Interviewer: The target is phage tail assembly chaperone G from Lactobacillales, with this sequence: MAISISFKVDGKMNTFKKDDIYFSDNIRAVKHTIVQSKFYNSDDPTPEKYEEMQDDFCEMIADIFNNEFSADQFKRGLSLSSHKKAEEIFTLALGGKVKKDEKEKK

The starting minibinder is: SSYSPMQALKAAGAKYLELRKQGKDLDDFSLDELREIFGDIFEKSDFETFENFMQAVKNLRDLLSDDEIRDFAQ

Predicted starting complex, target first:
């Protein structure tokens, strides 16, 4: 399943593409789910712990795209309005379904 | 209501720990047996296929100790 993501690098929109989601991507996505669980199950959810979880999300996306960009470039360049696409990539890497918008599904 | 992928993996982790109390592991079961054990969790989930769901559960098992799975699944 081909995937892509777009965000700003040095003030310019860049699009990064990947031909499919591989087994290693699934493992990486499960690792992030473990990180999420540690944060949301914590009795002491600090801003620093929240940032650690979000940093791991950005590292996961970078790993899925074979580190064609760094987690920091992604974190700095992705708009909040475009974050939904990154969440969709995470869902697909886990083996989940992305909700249809009825425009590209049969 | 349906499970998010994280909620599905939490529920699967708890079920896995029940098997571990019986001295069993996921590899002790055929795919058909795994469907009997985990099928209700899968059917509530947004995972696309049972095979994808069970692969994610196996990856969870391989990444975490039983104690860590207990904390994950709380």
């Amino acid at each position: 399943m081909a995937i892509s993501i777009s965000f700003k690098v040095d003030g310019k929109m860049n699009t990064f593409k990947k031909d499919d989601i591989y087994f290693s991507d699934n493992i990486r996505a499960v690792k992030h789910t473990i990180v999420q669980s540690k944060f949301y199950n914590s009795d002491d959810p600090t801003p620093e712990k929240y940032e650690e979880m979000q940093d791991d999300f950005c590292e996961m996306i970078a790993d899925i795209f074979n580190n064609e960009f760094s987690a920091d470039q992604f974190k700095r360049g992705l708009s909040l309005s475009s974050h939904k696409k990154a969440e969709e990539i995470f869902t697909l890497a886990l083996g989940g379904k992305v909700k249809k918008d009825e425009k590209e599904k049969k | 209501s349906s499970y998010s992928p994280m909620q599905a993996l939490k529920a699967a982790g708890a079920k896995y720990l029940e098997l571990r109390k019986q001295g069993k592991d996921l590899d002790d079961f055929s795919l058909d047996e795994l469907r009997e054990i985990f099928g209700d969790i899968f059917e509530k989930s947004d995972f696309e296929t049972f095979e994808n769901f069970m692969q994610a559960v196996k990856n969870l098992r391989d990444l975490l100790s039983d104690d860590e799975i207990r904390d994950f699944a709380q």

Designer: Every structure and outcome here is a prediction, and none is a measurement.

Interviewer: The first step puts tyrosine in place of Phe42, in the binder's second helix. What happens?

Designer: Phe42 has no lasting contact with the target. Predicted binding is essentially unchanged, so the starting design remains the reference, the best design so far. Tyrosine makes no lasting contact either, so its hydroxyl probably has nothing to offer the interface.

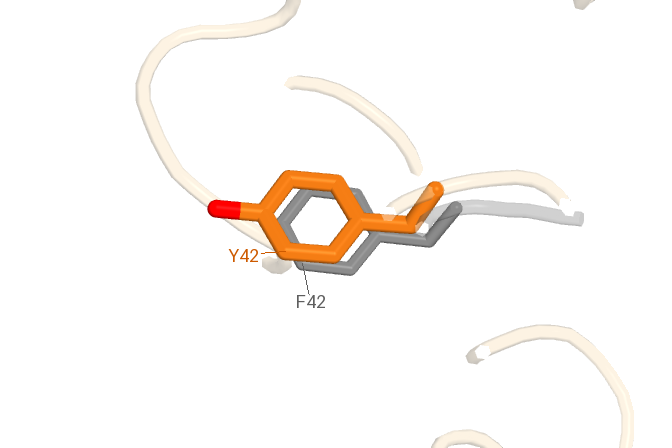
Tyrosine in place of binder Phe42, with the old side chain gray and the new one orange; target residues, blue in close-ups, are too distant to appear here. Dashes in these pictures mark polar contacts in a single prediction; the description keeps to bonds found in a majority of the models.

Interviewer: What about leucine in place of Met6 in helix 1, with tyrosine in place of Asn52 in helix 3?

Designer: Met6 lies against the target's Thr33, Gln36 and Ser37, and Asn52 against its loop residue Gly95. Predicted affinity rises, and this becomes the reference. Leu6 rests on Thr33 and Tyr52 on Gly95. The less flexible leucine may settle more readily than methionine, but this step alone cannot divide the credit.

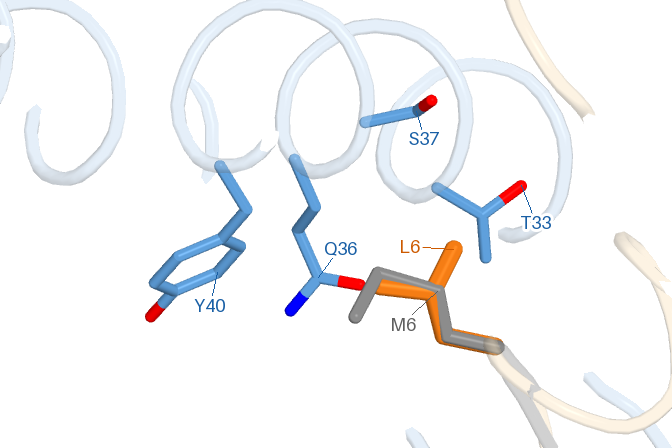
Leucine in place of binder Met6, with target Thr33, Gln36, Ser37 and Tyr40.

Interviewer: And histidine in place of Tyr52, with tryptophan in place of Leu60, both in helix 3?

Designer: Tyr52 touches target Gly95, while Leu60 meets target Val30 and Ile34. Predicted binding is greatly reduced, and both changes are dropped. No reliable arrangement of the complex emerges. Tryptophan may be too bulky for that hydrophobic patch, though histidine could share the blame.

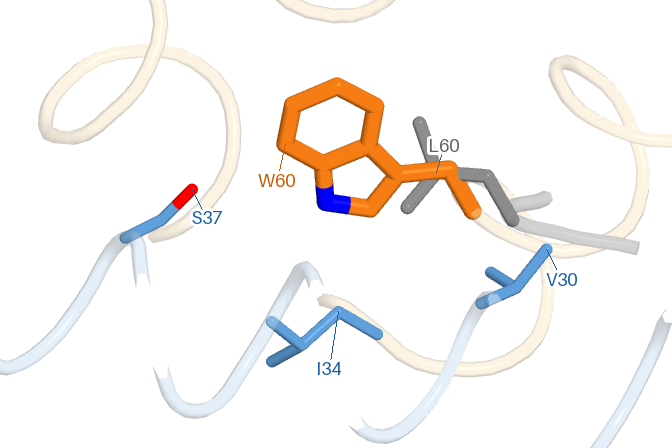
Tryptophan in place of binder Leu60, with target Val30, Ile34 and Ser37.

Interviewer: How does arginine in place of Lys10, in helix 1, fare?

Designer: Lys10 hydrogen-bonds to the target's Ser37 and Asn41. Predicted affinity falls, so lysine stays. Arginine keeps the positive charge and the same partners, so the contacts do not explain the loss.

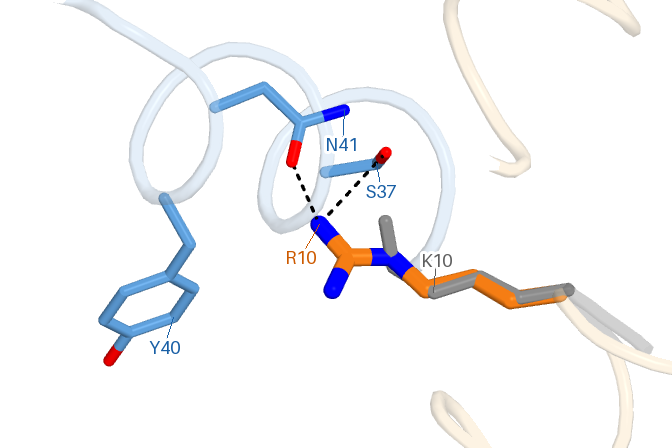
Arginine in place of binder Lys10, with target Ser37, Tyr40 and Asn41.

Interviewer: What of isoleucine in place of Lys10, together with leucine in place of Ile69 in helix 4?

Designer: Lys10 has those bonds to Ser37 and Asn41, whereas Ile69 makes no consistent target contact. The pair is predicted to be deleterious and is discarded. Neither new residue engages the target, although the backbone of binder Phe72 gains a hydrogen bond to target Asn41. Losing lysine's polar tip is a plausible cause, but it is not isolated, and arginine suggests that those bonds alone are not enough.

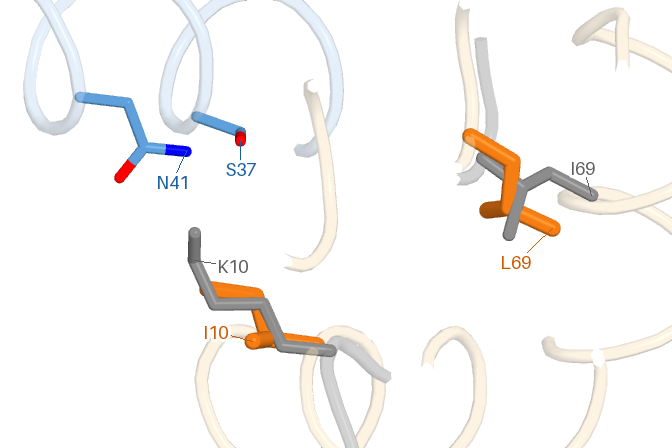
Isoleucine in place of binder Lys10 and leucine in place of Ile69, with target Ser37 and Asn41.

Interviewer: Next is tryptophan in place of Leu63 in helix 3, with tyrosine in place of Phe72 in helix 4.

Designer: Leu63 nestles among target Ile27, Val30, Lys31 and Ile34. Phe72 covers target Thr33, Ile34 and Ser37, and its backbone hydrogen-bonds to Ser37. Predicted affinity falls sharply, and the reference stands. The binder can no longer be placed with confidence. Both changes enlarge residues beside Ile34, so crowding by either is a reasonable guess.

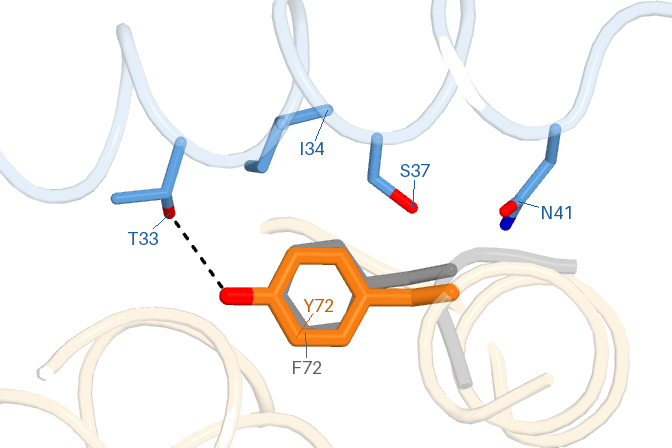
Tyrosine in place of binder Phe72, with target Thr33, Ile34, Ser37 and Asn41.

Interviewer: What does leucine in place of Ala56, in helix 3, do?

Designer: Ala56 only grazes the target's Asn26, Val30 and Leu94. The change is predicted to be strongly deleterious, so alanine is kept. There is no trustworthy model of the new contacts. Alanine's light touch probably reflects a narrow gap, where a larger side chain would push the proteins apart.

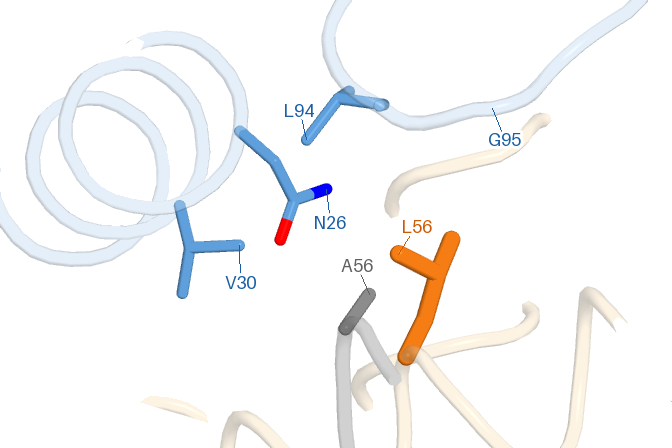
Leucine in place of binder Ala56, with target Asn26, Val30, Leu94 and Gly95.

Interviewer: And asparagine in place of Leu6, with valine in place of Phe47 in the loop before helix 3?

Designer: Leu6 contacts target Thr33, and Phe47 lies over target Leu94 and Gly95. Predicted binding is severely reduced, and neither change is kept. The complex has no dependable predicted structure. One change makes a hydrophobic side chain polar and the other shortens one, so either could weaken the packing.

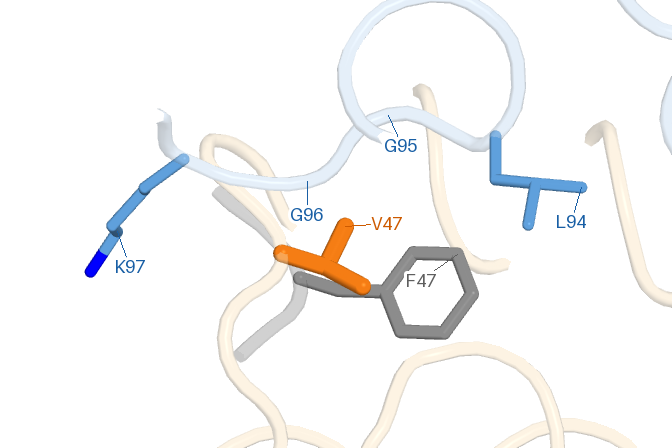
Valine in place of binder Phe47, with target Leu94, Gly95, Gly96 and Lys97.

Interviewer: What happens with asparagine in place of Tyr52, restoring the starting residue?

Designer: Tyr52 leans on target Gly95. Predicted binding is about unchanged, and the reference keeps tyrosine. Asparagine also touches Gly95 and adds a hydrogen bond to its backbone. Since this variant differs from the start only by Leu6, that leucine probably accounts for the gain in the second step.

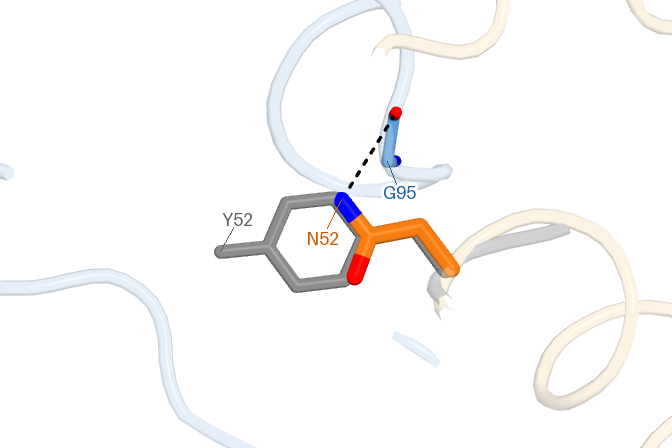
Asparagine in place of binder Tyr52, with target Gly95.

Interviewer: How about isoleucine in place of Pro5 in helix 1, with lysine in place of Glu36 in helix 2?

Designer: Pro5 sits against target Leu94, and Glu36 has no stable target contact. Predicted binding is improved, and both changes enter the reference. Ile5 still meets Leu94, while Lys36 finds no steady partner. Binder Ser2 now reaches target Phe90, and binder Phe47 loses its contact with Leu94. Isoleucine may suit this hydrophobic spot better, but the charge reversal could also contribute.

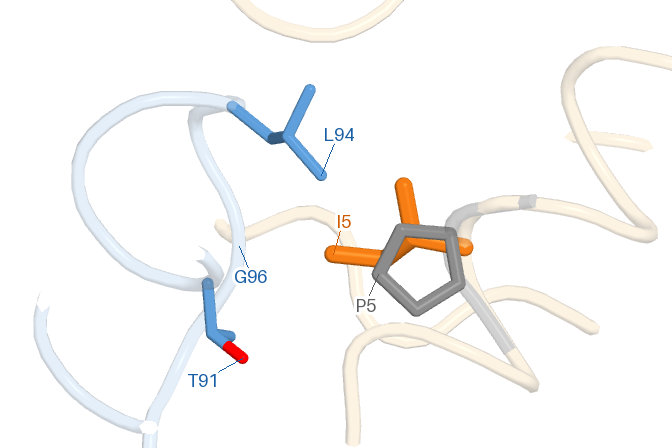
Isoleucine in place of binder Pro5, with target Thr91, Leu94 and Gly96.

Interviewer: What follows from leucine in place of Tyr52 and isoleucine in place of Ala56?

Designer: Tyr52 touches target Gly95, and Ala56 brushes target Asn26, Val30 and Leu94. Predicted affinity falls steeply, so the pair is dropped. Leu52 keeps the Gly95 contact, Ile56 presses on Asn26 and Leu94, and binder Phe47 regains Leu94. However, binder Lys10 loses its bond to target Ser37, and binder Leu60 parts from target Ile34. Given the earlier leucine at 56, extra bulk there likely disturbs the rest of the interface.

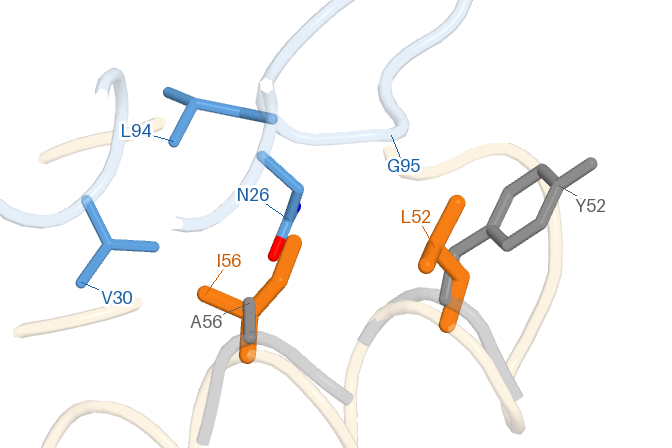
Isoleucine in place of binder Ala56 and leucine in place of Tyr52, with target Asn26, Val30, Leu94 and Gly95.

Interviewer: And asparagine in place of Ser4, early in helix 1?

Designer: Ser4 makes no persistent contact with the target. The change is predicted to be beneficial and joins the reference. Asn4 makes none either, so the contacts leave this gain unexplained.

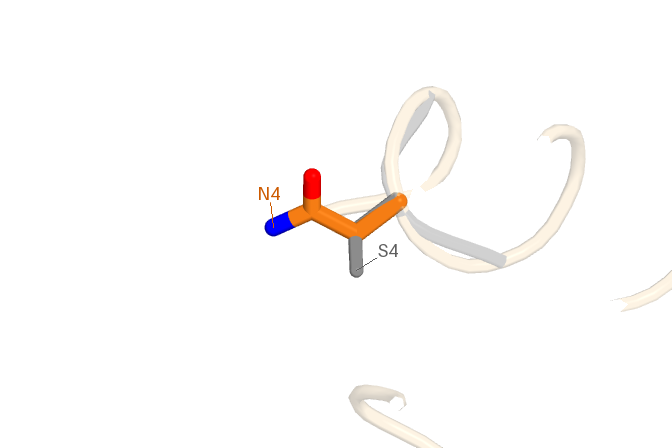
Asparagine in place of binder Ser4, with no target residue near enough to draw.

Interviewer: What about aspartate in place of Tyr52, with threonine in place of Asn59, also in helix 3?

Designer: Tyr52 rests on target Gly95, while Asn59 hydrogen-bonds to target Asn26 and touches target Val30. Together the changes are predicted to be roughly neutral, and they are not carried forward. Asp52 stays on Gly95, and Thr59 gives up the hydrogen bond while contacting target Ile27 and Val30. Binder Phe72 gains a backbone hydrogen bond to target Asn41, and binder Leu63 loses Val30. These gains and losses may cancel.

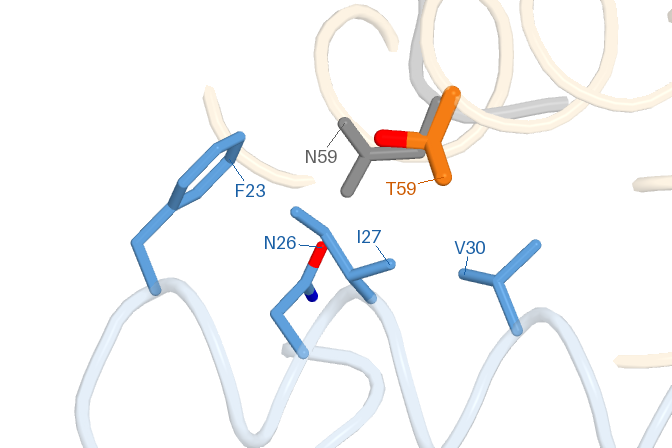
Threonine in place of binder Asn59, with target Phe23, Asn26, Ile27 and Val30.

Interviewer: How does serine in place of Leu6 fare?

Designer: Leu6 sits against target Thr33. Predicted binding is reduced, so leucine stays. Serine scarcely reaches Thr33, and binder Lys10 loses its bond to target Asn41, although binder Ile5 picks up target Gly96. A small polar side chain probably covers too little of this surface.

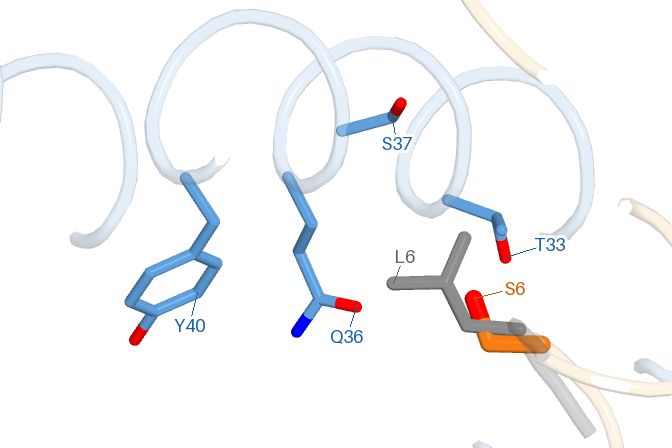
Serine in place of binder Leu6, with target Thr33, Gln36, Ser37 and Tyr40.

Interviewer: What does phenylalanine in place of Val57, in helix 3, do?

Designer: Val57 has no regular contact with the target. Predicted affinity rises, giving a new reference. Phe57 has none either, while binder Glu48 stops resting on target Lys97, and binder Asn59 and Leu63 lose target Val30. The contacts do not account for the gain, though the ring might alter the binder's internal packing.

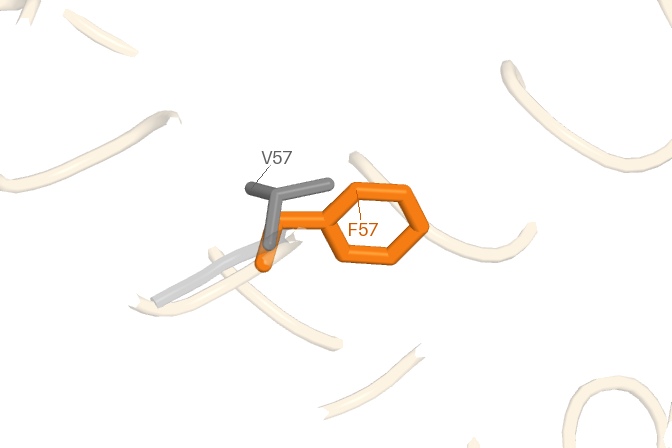
Phenylalanine in place of binder Val57, with no target residue close enough to show.

Interviewer: And asparagine in place of Tyr52 on this reference?

Designer: Tyr52 still lies against target Gly95. Predicted binding is practically unchanged, so tyrosine remains. Asparagine again touches Gly95 and bonds to its backbone, which may simply compensate for losing the ring.

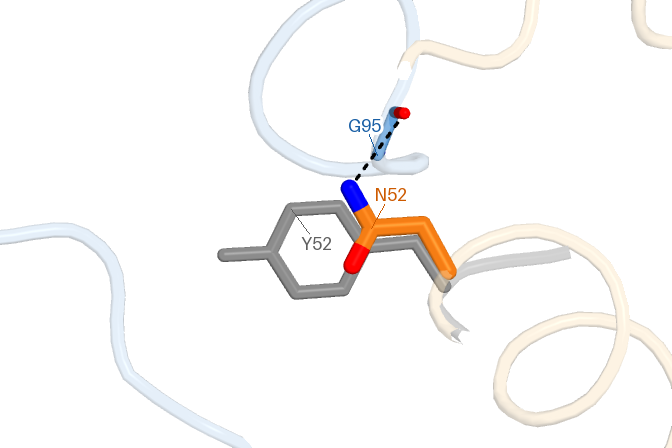
Asparagine in place of binder Tyr52, beside target Gly95.

Interviewer: Which design is best overall?

Designer: It is the reference carrying Asn4, Ile5, Leu6, Lys36, Tyr52 and Phe57. Its predicted binding is greatly improved over the start, and its interface is modelled with confidence. Its sequence is: SSYNILQALKAAGAKYLELRKQGKDLDDFSLDELRKIFGDIFEKSDFETFEYFMQAFKNLRDLLSDDEIRDFAQ

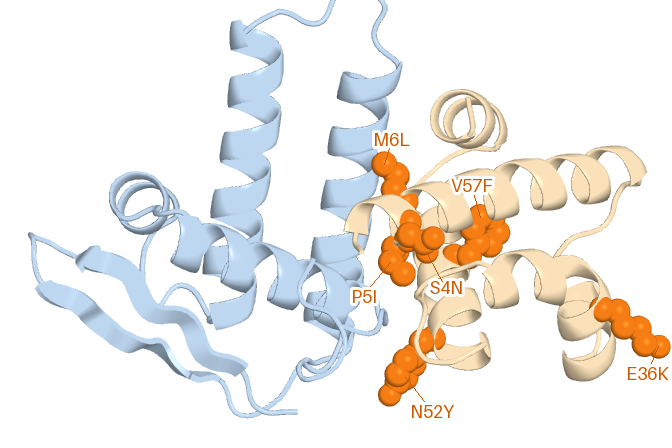
The whole final complex, with the target pale blue, the binder pale orange and side chains that differ from the start as orange spheres.

Interviewer: So what does this target want from a binder?

Designer: The predictions favor closely fitted hydrophobic side chains along the target helix bearing Val30, Thr33 and Ile34, supplied by binder Leu60, Leu63, Leu64 and Phe72. They also favor leucine at binder position 6, which ends up against target Tyr40, and the best design sets Ile5 against target Leu94, Phe47 against Gly95 and Gln55 against Phe23.

Hydrogen bonds surround this packing. Binder Lys10, preferred over arginine, reaches target Ser37 and Asn41, and binder Asn59 reaches Asn26. Binder Ser2 bonds to target Glu87 and Thr91, while the backbones of binder Asp46 and Glu48 pair with those of target Lys97 and Gly95. Binder position 52 is tolerant, and Asn4 and Phe57 are favored despite lacking steady target contacts.

The predictions argue against bulk in place of binder Ala56 and against small polar residues at position 6. More tentatively, since these changes come in pairs, they disfavor larger residues at 60, 63 and 72, a smaller one at 47 and a nonpolar one at 10.